# Side-chain replacements in a minibinder for a KTSC domain-containing protein

Our target was a KTSC domain-containing protein from Rhizobiaceae.

Target sequence: MDYEDGMTVFYDPVSKTVIVVFRGKTTILKGPYESARSGVAAGEDLCVKLGWRSNDRDTTKQLM

Starting minibinder: SNELRELMKKIIEEFRKAAESGDEAALTLAYIKHSQKLYDFLEERGYKNGYDFLSKFHNLFIKYIEEGDKEAYERFVDEAEELFNEFLNQ

Backbone model:
Amino acid sequence: MDYEDGMTVFYDPVSKTVIVVFRGKTTILKGPYESARSGVAAGEDLCVKLGWRSNDRDTTKQLM
Amino acid sequence: SNELRELMKKIIEEFRKAAESGDEAALTLAYIKHSQKLYDFLEERGYKNGYDFLSKFHNLFIKYIEEGDKEAYERFVDEAEELFNEFLNQ
Repeated sequence: MDYEDGMTVFYDPVSKTVIVVFRGKTTILKGPYESARSGVAAGEDLCVKLGWRSNDRDTTKQLM
Repeated sequence: SNELRELMKKIIEEFRKAAESGDEAALTLAYIKHSQKLYDFLEERGYKNGYDFLSKFHNLFIKYIEEGDKEAYERFVDEAEELFNEFLNQ
């Protein structure tokens, strides 16, 4: 899955937190996340909520 | 060691530039890059207090990034430099 420009999802194994950079803004997901897989998934879900890959997808479903 | 001191000095210089720009994403990306470098450096050389130091550094970053303005970013850099110097002088 390709991230958009300016999108970073970083899992910190020391603190078990996720740092998300998306469209110029930092969000910290404090978890704790016991694995990189779960932490990265949470960070990616946040980015979807904030507009990642949302270009006309919900509108297309409505037109169908 | 002199190698760690030089690494930390360069890290602070990069943080200062990012903080002065007011660019939150630039500061965060610098934090991610350099916290990973420090982790690798301290682990590879067996520093016993490395985990405690990195935890303090992480907490410091979170504190100021959540305040969300340029003055907070500059204070983060000032306090990070103090933390780095404390670690170097132990």

The structures and binding effects I describe were all computed, and none was measured.

## Step 1: Phe15Leu and Glu66Lys

We began with Phe15Leu and Glu66Lys in the binder, and predicted affinity decreased sharply from the starting design, our incumbent. Position 15 had no stable target contact either way. Glu66, on helix 3, had formed a salt bridge with the target's Lys30, so lysine probably turned attraction into repulsion. The binder's Tyr51 and Ile65 also stopped packing against the target's Val14 and Ile28, respectively.

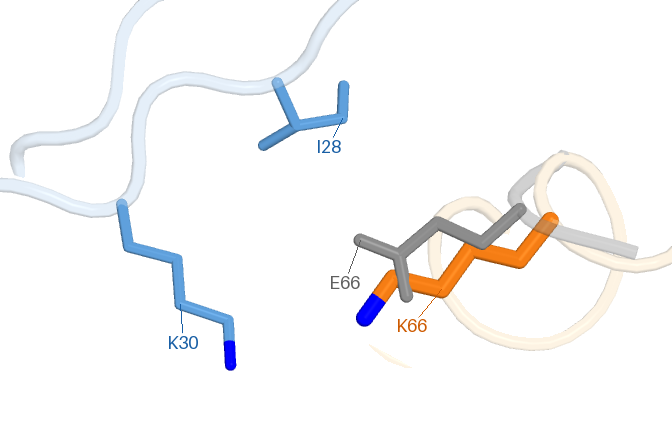
Glu66Lys near the target's Ile28 and Lys30, with the old side chain gray, the new one orange and target residues blue. The close-ups each come from a single predicted structure, whose polar contacts are dashed; only those that persist from model to model count as bonds in the text.

## Step 2: Glu24Asp, Ala25Gly and Glu66Asp

Glu24Asp, Ala25Gly and Glu66Asp brought a large decrease in predicted affinity, with no reliable binding pose. On the binder's helix 2, Glu24 had hydrogen-bonded to the target's Thr26, including its backbone, while Ala25 rested against the target's Gly24. Aspartate keeps the charge but shortens the reach, and glycine tends to loosen helices. Any of these might have mattered.

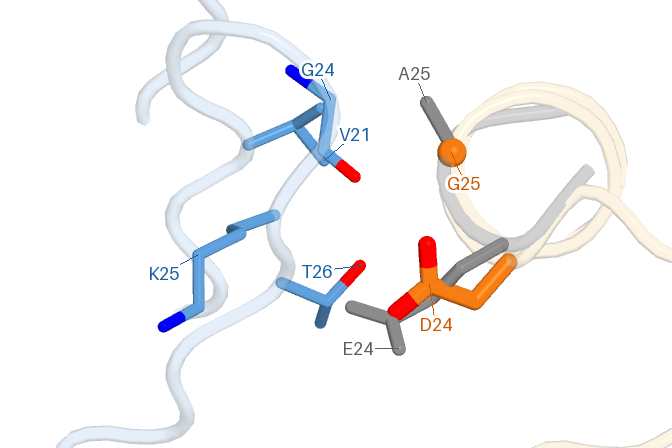
Glu24Asp and Ala25Gly beside the target's Val21, Gly24, Lys25 and Thr26.

## Step 3: Glu24Leu and Ile65Leu

With Glu24Leu and Ile65Leu, predicted affinity again decreased steeply, and the binder could not be placed with confidence. Both original residues had touched the target's Thr26, and Ile65 also lay against its Ile28. A leucine side chain cannot make glutamate's hydrogen bonds, and it branches differently from isoleucine, so both sites may have suffered.

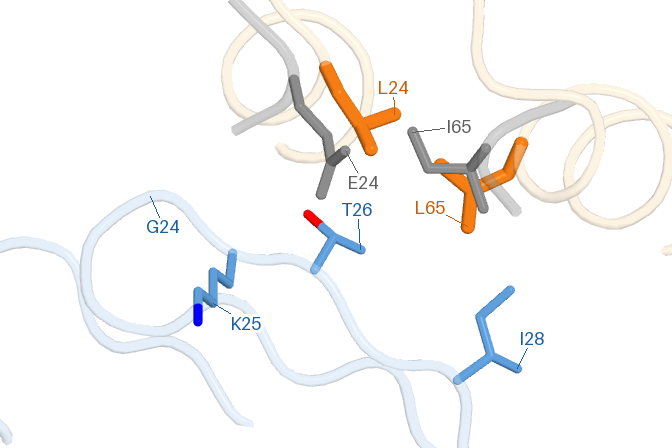
Glu24Leu and Ile65Leu with the target's Gly24, Lys25, Thr26 and Ile28.

## Step 4: Glu24Met, Leu29Gln and Ile32Thr

Next came Glu24Met, Leu29Gln and Ile32Thr, which greatly decreased predicted affinity and left the pose uncertain. Think of helix 2 lying across the target's strands, with Leu29 on the target's Thr8 and Ile32 on its Phe10 and Ile19. These replacements made that face more polar while removing Glu24's hydrogen-bonding group, plausibly a mismatch on both fronts.

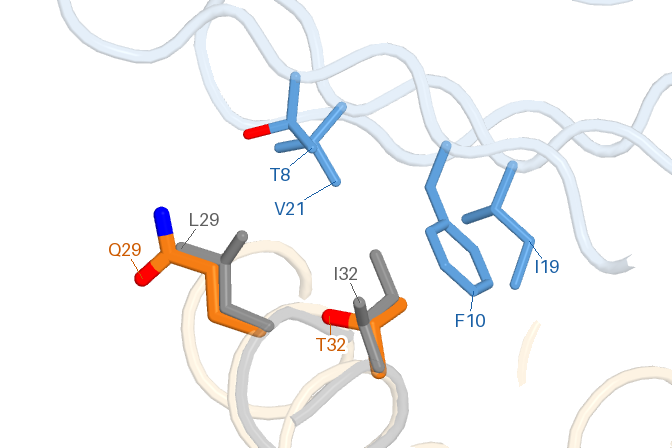
Ile32Thr and Leu29Gln, laid onto the earlier design's pose, near the target's Thr8, Phe10, Ile19 and Val21.

## Step 5: Ser35Leu and Gln36Met

Ser35Leu and Gln36Met left predicted affinity essentially unchanged, so the incumbent stayed. Serine had made no lasting contact, whereas leucine reached the target's Phe10 and Asp12. Methionine sat against that same phenylalanine, as glutamine had. Notice that extra contact did not guarantee a gain.

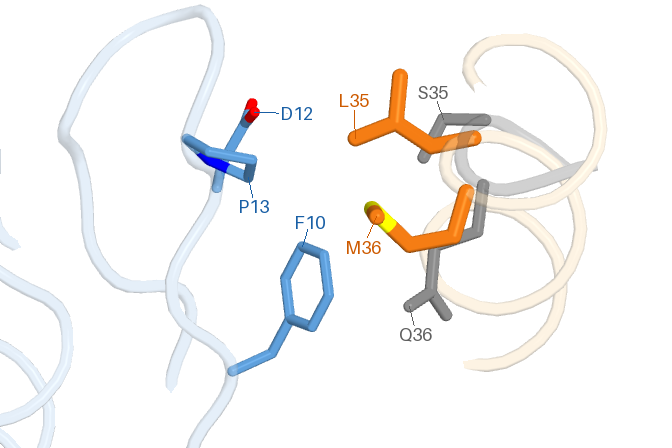
Gln36Met and Ser35Leu beside the target's Phe10, Asp12 and Pro13.

## Step 6: Glu24Lys, Tyr31Phe and Tyr51His

A large decrease in predicted affinity followed Glu24Lys, Tyr31Phe and Tyr51His, and no dependable pose emerged. The binder's Tyr31 had packed against the target's Ile19, and Tyr51 had both touched the target's Val14 and hydrogen-bonded to its backbone. Lysine cannot accept hydrogen bonds as Glu24 could, but with both tyrosines also altered, the cause remained open.

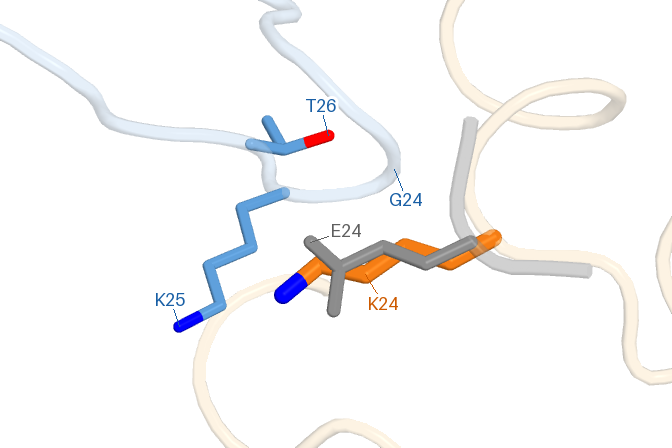
Glu24Lys near the target's Gly24, Lys25 and Thr26.

## Step 7: Ile32Val and Ile62Phe

For Ile32Val with Ile62Phe, predicted affinity decreased substantially. Valine kept the contacts with the target's Phe10 and Ile19. Phenylalanine extended beyond the target's Ile28 to its Lys30, and the binder's Glu66 lost its salt bridge, suggesting that the ring crowded it out. Tyr51 and Ile65 on the binder also lost packing.

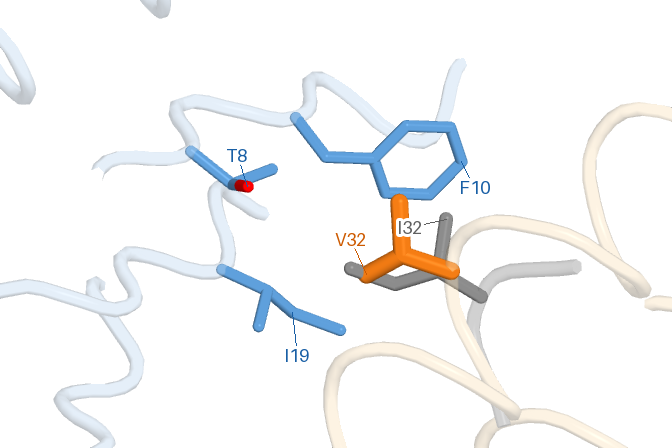
Ile32Val with the target's Thr8, Phe10 and Ile19.

## Step 8: Leu29Lys and His58Phe

Predicted affinity decreased with Leu29Lys and His58Phe, though less severely. Where leucine had packed against the target's Thr8, lysine only grazed its Gly6, Thr8 and Val21. Phenylalanine still covered the target's Ser15 and Thr17 but lacked histidine's hydrogen bonds to them, and the binder's Ile65 slipped off the target's Ile28. A looser fit at either replaced position could have contributed.

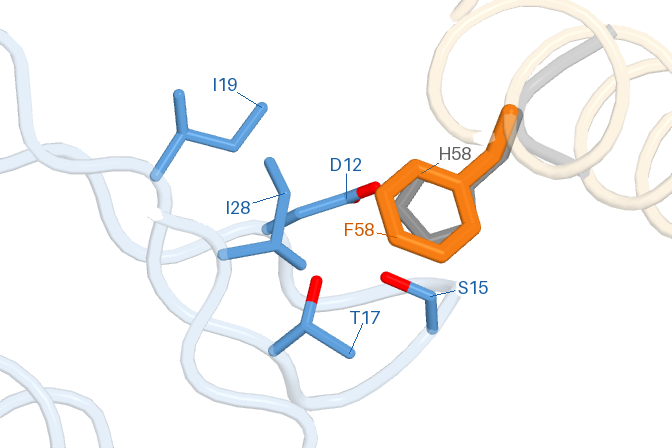
His58Phe among the target's Asp12, Ser15, Thr17, Ile19 and Ile28.

## Step 9: Ile32Met and Glu66Lys

Pairing Ile32Met with Glu66Lys decreased predicted affinity by a wide margin. Methionine spread beyond the target's Phe10 and Ile19 to its Thr8 and Val21, and the binder's Phe61 settled against the target's Ile19. But lysine again faced the target's Lys30, and the binder's Ile65 left the target's Ile28. Broader packing apparently could not compensate.

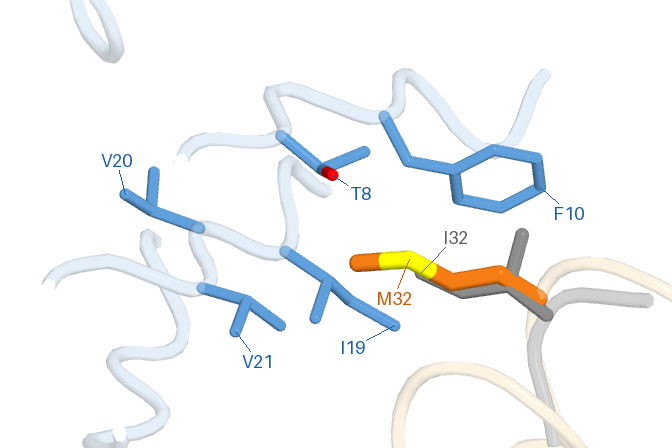
Ile32Met beside the target's Thr8, Phe10, Ile19, Val20 and Val21.

## Step 10: Phe61Trp and Glu66Asp

Phe61Trp and Glu66Asp produced another large decrease in predicted affinity. Phenylalanine had only brushed the target's Ile19 and Ile28; tryptophan packed against both and its Thr26, perhaps displacing the binder's Ile65, which lost its contacts. Aspartate, presumably too short, made no salt bridge with the target's Lys30.

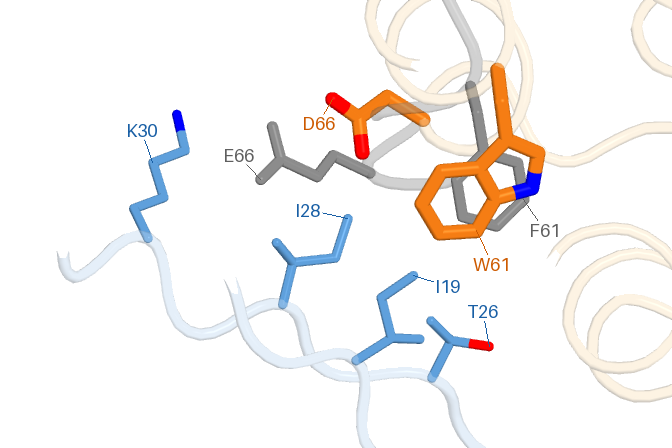
Phe61Trp and Glu66Asp with the target's Ile19, Thr26, Ile28 and Lys30.

## Step 11: Thr28Tyr and Ile32Arg

After Thr28Tyr and Ile32Arg, predicted affinity decreased drastically and the pose was unreliable. The binder's Thr28 had nestled against the target's Val21 and Thr26, hydrogen-bonding to the latter. Tyrosine was probably too bulky there, and arginine would have put a charge on the target's hydrophobic Phe10 and Ile19.

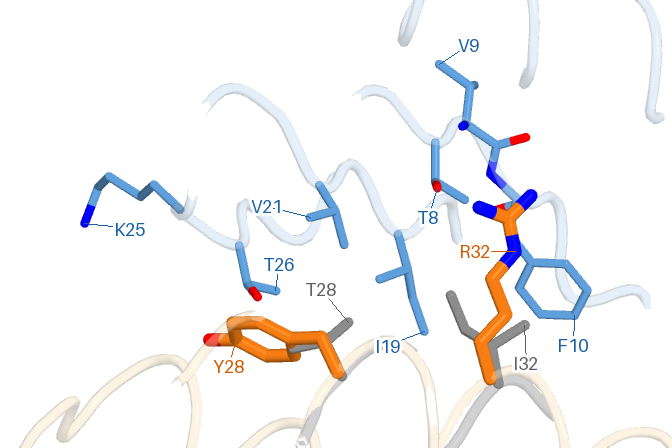
Thr28Tyr and Ile32Arg, laid onto the earlier design's pose, near the target's Thr8, Phe10, Ile19, Val21 and Thr26.

## Step 12: Leu29Asn, Ser35Leu and Ile62Val

With Leu29Asn, Ser35Leu and Ile62Val, predicted affinity increased, and this design became the incumbent. Asparagine exchanged leucine's packing on the target's Thr8 for a hydrogen bond, a natural match for a hydroxyl group. Leu35 added contact with the target's Phe10, while the smaller Val62 still reached its Ile28. We could not divide the credit, though Ser35Leu had brought no gain alongside Gln36Met.

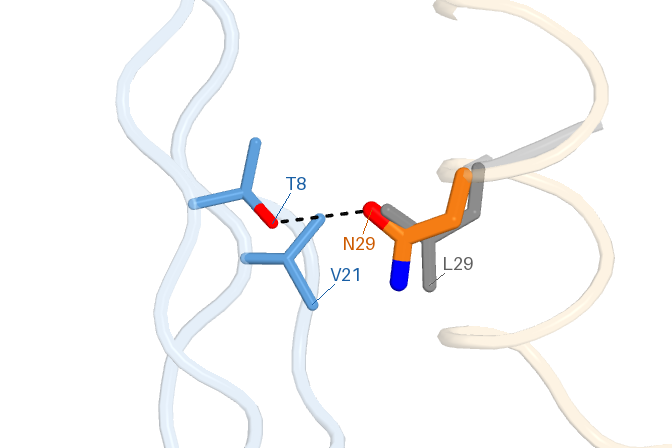
Leu29Asn beside the target's Thr8 and Val21.

## Step 13: Ser55Leu and Arg75Lys

Adding Ser55Leu and Arg75Lys increased predicted affinity further, and both were carried into the next incumbent. On helix 3, serine had hardly reached the target's Val14; leucine packed against that loop residue and its neighbor Ser15. Position 75, on helix 4, made no stable target contact before or after. Better coverage of the loop was the likelier explanation, although neither replacement was tried alone.

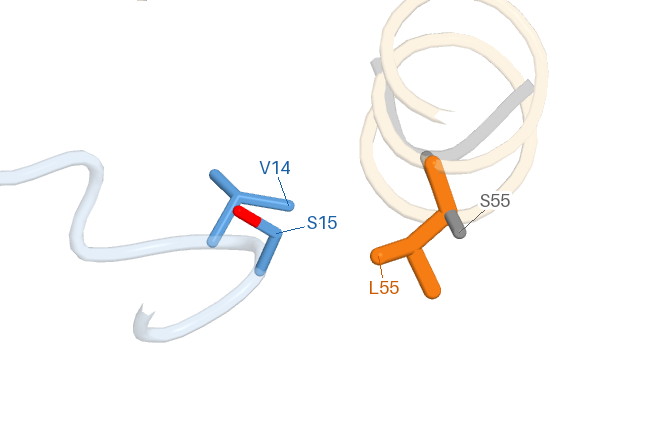
Ser55Leu with the target's Val14 and Ser15.

## Step 14: Tyr31Trp and Glu66Leu

Against this incumbent, Tyr31Trp and Glu66Leu sharply decreased predicted affinity. Tryptophan kept tyrosine's contact with the target's Ile19, but leucine could form no salt bridge, and the binder's Ile65 came off the target's Ile28. Those losses seemingly outweighed a contact gained between the binder's Leu35 and the target's Asp12, and a hydrogen bond from the binder's His58 to the target's Ser15.

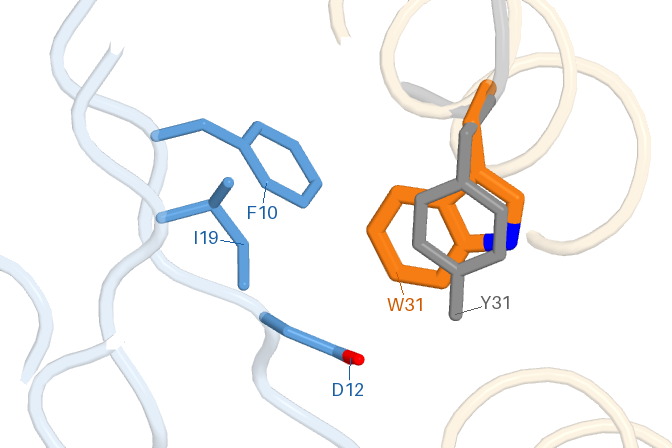
Tyr31Trp near the target's Phe10, Asp12 and Ile19.

## Step 15: Val62Trp and Ile65Phe

Val62Trp and Ile65Phe led to a steep decrease in predicted affinity. Phenylalanine preserved the packing on the target's Thr26 and Ile28, and the binder's Phe61 joined in on that isoleucine. Tryptophan, however, stretched from the target's Ile28 to its Lys30, and the salt bridge vanished. As in step 7, a ring at position 62 appeared to obstruct the binder's Glu66.

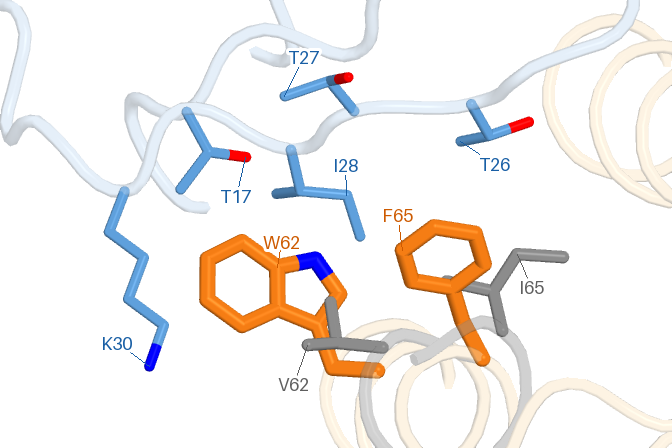
Ile65Phe and Val62Trp among the target's Thr17, Thr26, Thr27, Ile28 and Lys30.

## Step 16: Thr28Pro, His58Leu and Val62Tyr

Predicted affinity decreased greatly with Thr28Pro, His58Leu and Val62Tyr, leaving no trustworthy pose. Proline could have distorted helix 2, and it lacked the hydroxyl that suited the target's Thr26. Leucine put a nonpolar group where histidine had met the target's Ser15 and Thr17, and tyrosine may have brought the same crowding near its Lys30.

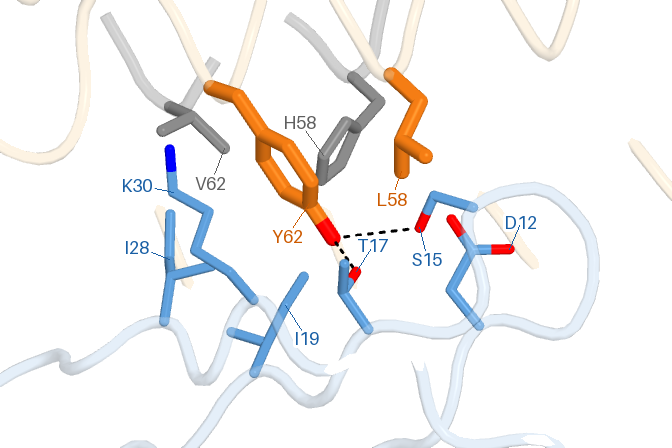
Val62Tyr and His58Leu near the target's Ser15, Thr17, Ile28 and Lys30.

## Step 17: Thr28His, Tyr39Val and Leu55Thr

Thr28His, Tyr39Val and Leu55Thr gave a large decrease in predicted affinity, again without a credible pose. The binder's Tyr39 and Leu55 had both packed against the target's Val14, so shortening them may have uncovered it. Histidine probably fitted the space by the target's Val21 and Thr26 less well than threonine.

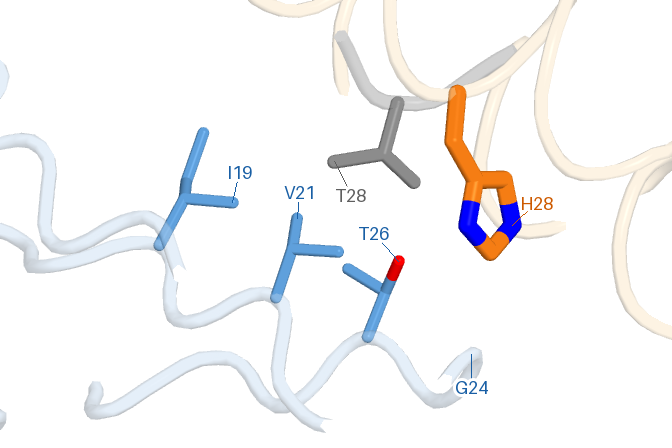
Thr28His beside the target's Ile19, Val21, Gly24 and Thr26.

## The resulting design

The best design was the incumbent from step 13, carrying Leu29Asn, Ser35Leu, Ser55Leu, Ile62Val and Arg75Lys. Its interface was modelled with confidence, and its predicted affinity had increased greatly over the start.

Final sequence: SNELRELMKKIIEEFRKAAESGDEAALTNAYIKHLQKLYDFLEERGYKNGYDFLLKFHNLFVKYIEEGDKEAYEKFVDEAEELFNEFLNQ

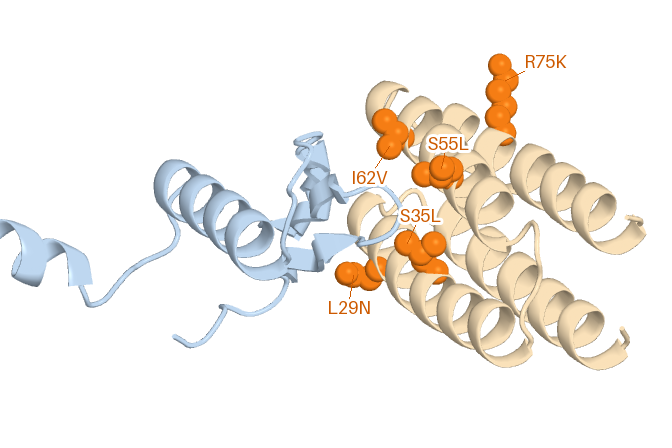
The whole final complex, with the target pale blue, the binder pale orange and side chains that differ from the start as orange spheres.

## What this target wants from a binder

So what should you take away? Since replacements always came in groups, these preferences are inferences. On the binder's helix 2, the predictions favored Glu24 and a compact Thr28 hydrogen-bonding to the target's Thr26, and a short, polar Asn29 for its Thr8. They favored hydrophobic cover from Tyr31, Ile32 and Leu35 over the target's Phe10 and Ile19.

Around the target's Val14, the preferred design gathered Tyr39, Tyr51, Leu54 and Leu55, with His58 against the target's Ser15 and Thr17. Farther along helix 3, the predictions favored aliphatic Val62 and Ile65 on the target's Ile28, and Glu66, with both the charge and the length to reach its Lys30.

They argued against replacing the binder's Glu24 or Thr28, putting a ring at position 62, or shortening, neutralizing or reversing Glu66. Above all, they disfavored extra packing that came at the cost of that salt bridge or of Ile65's contacts.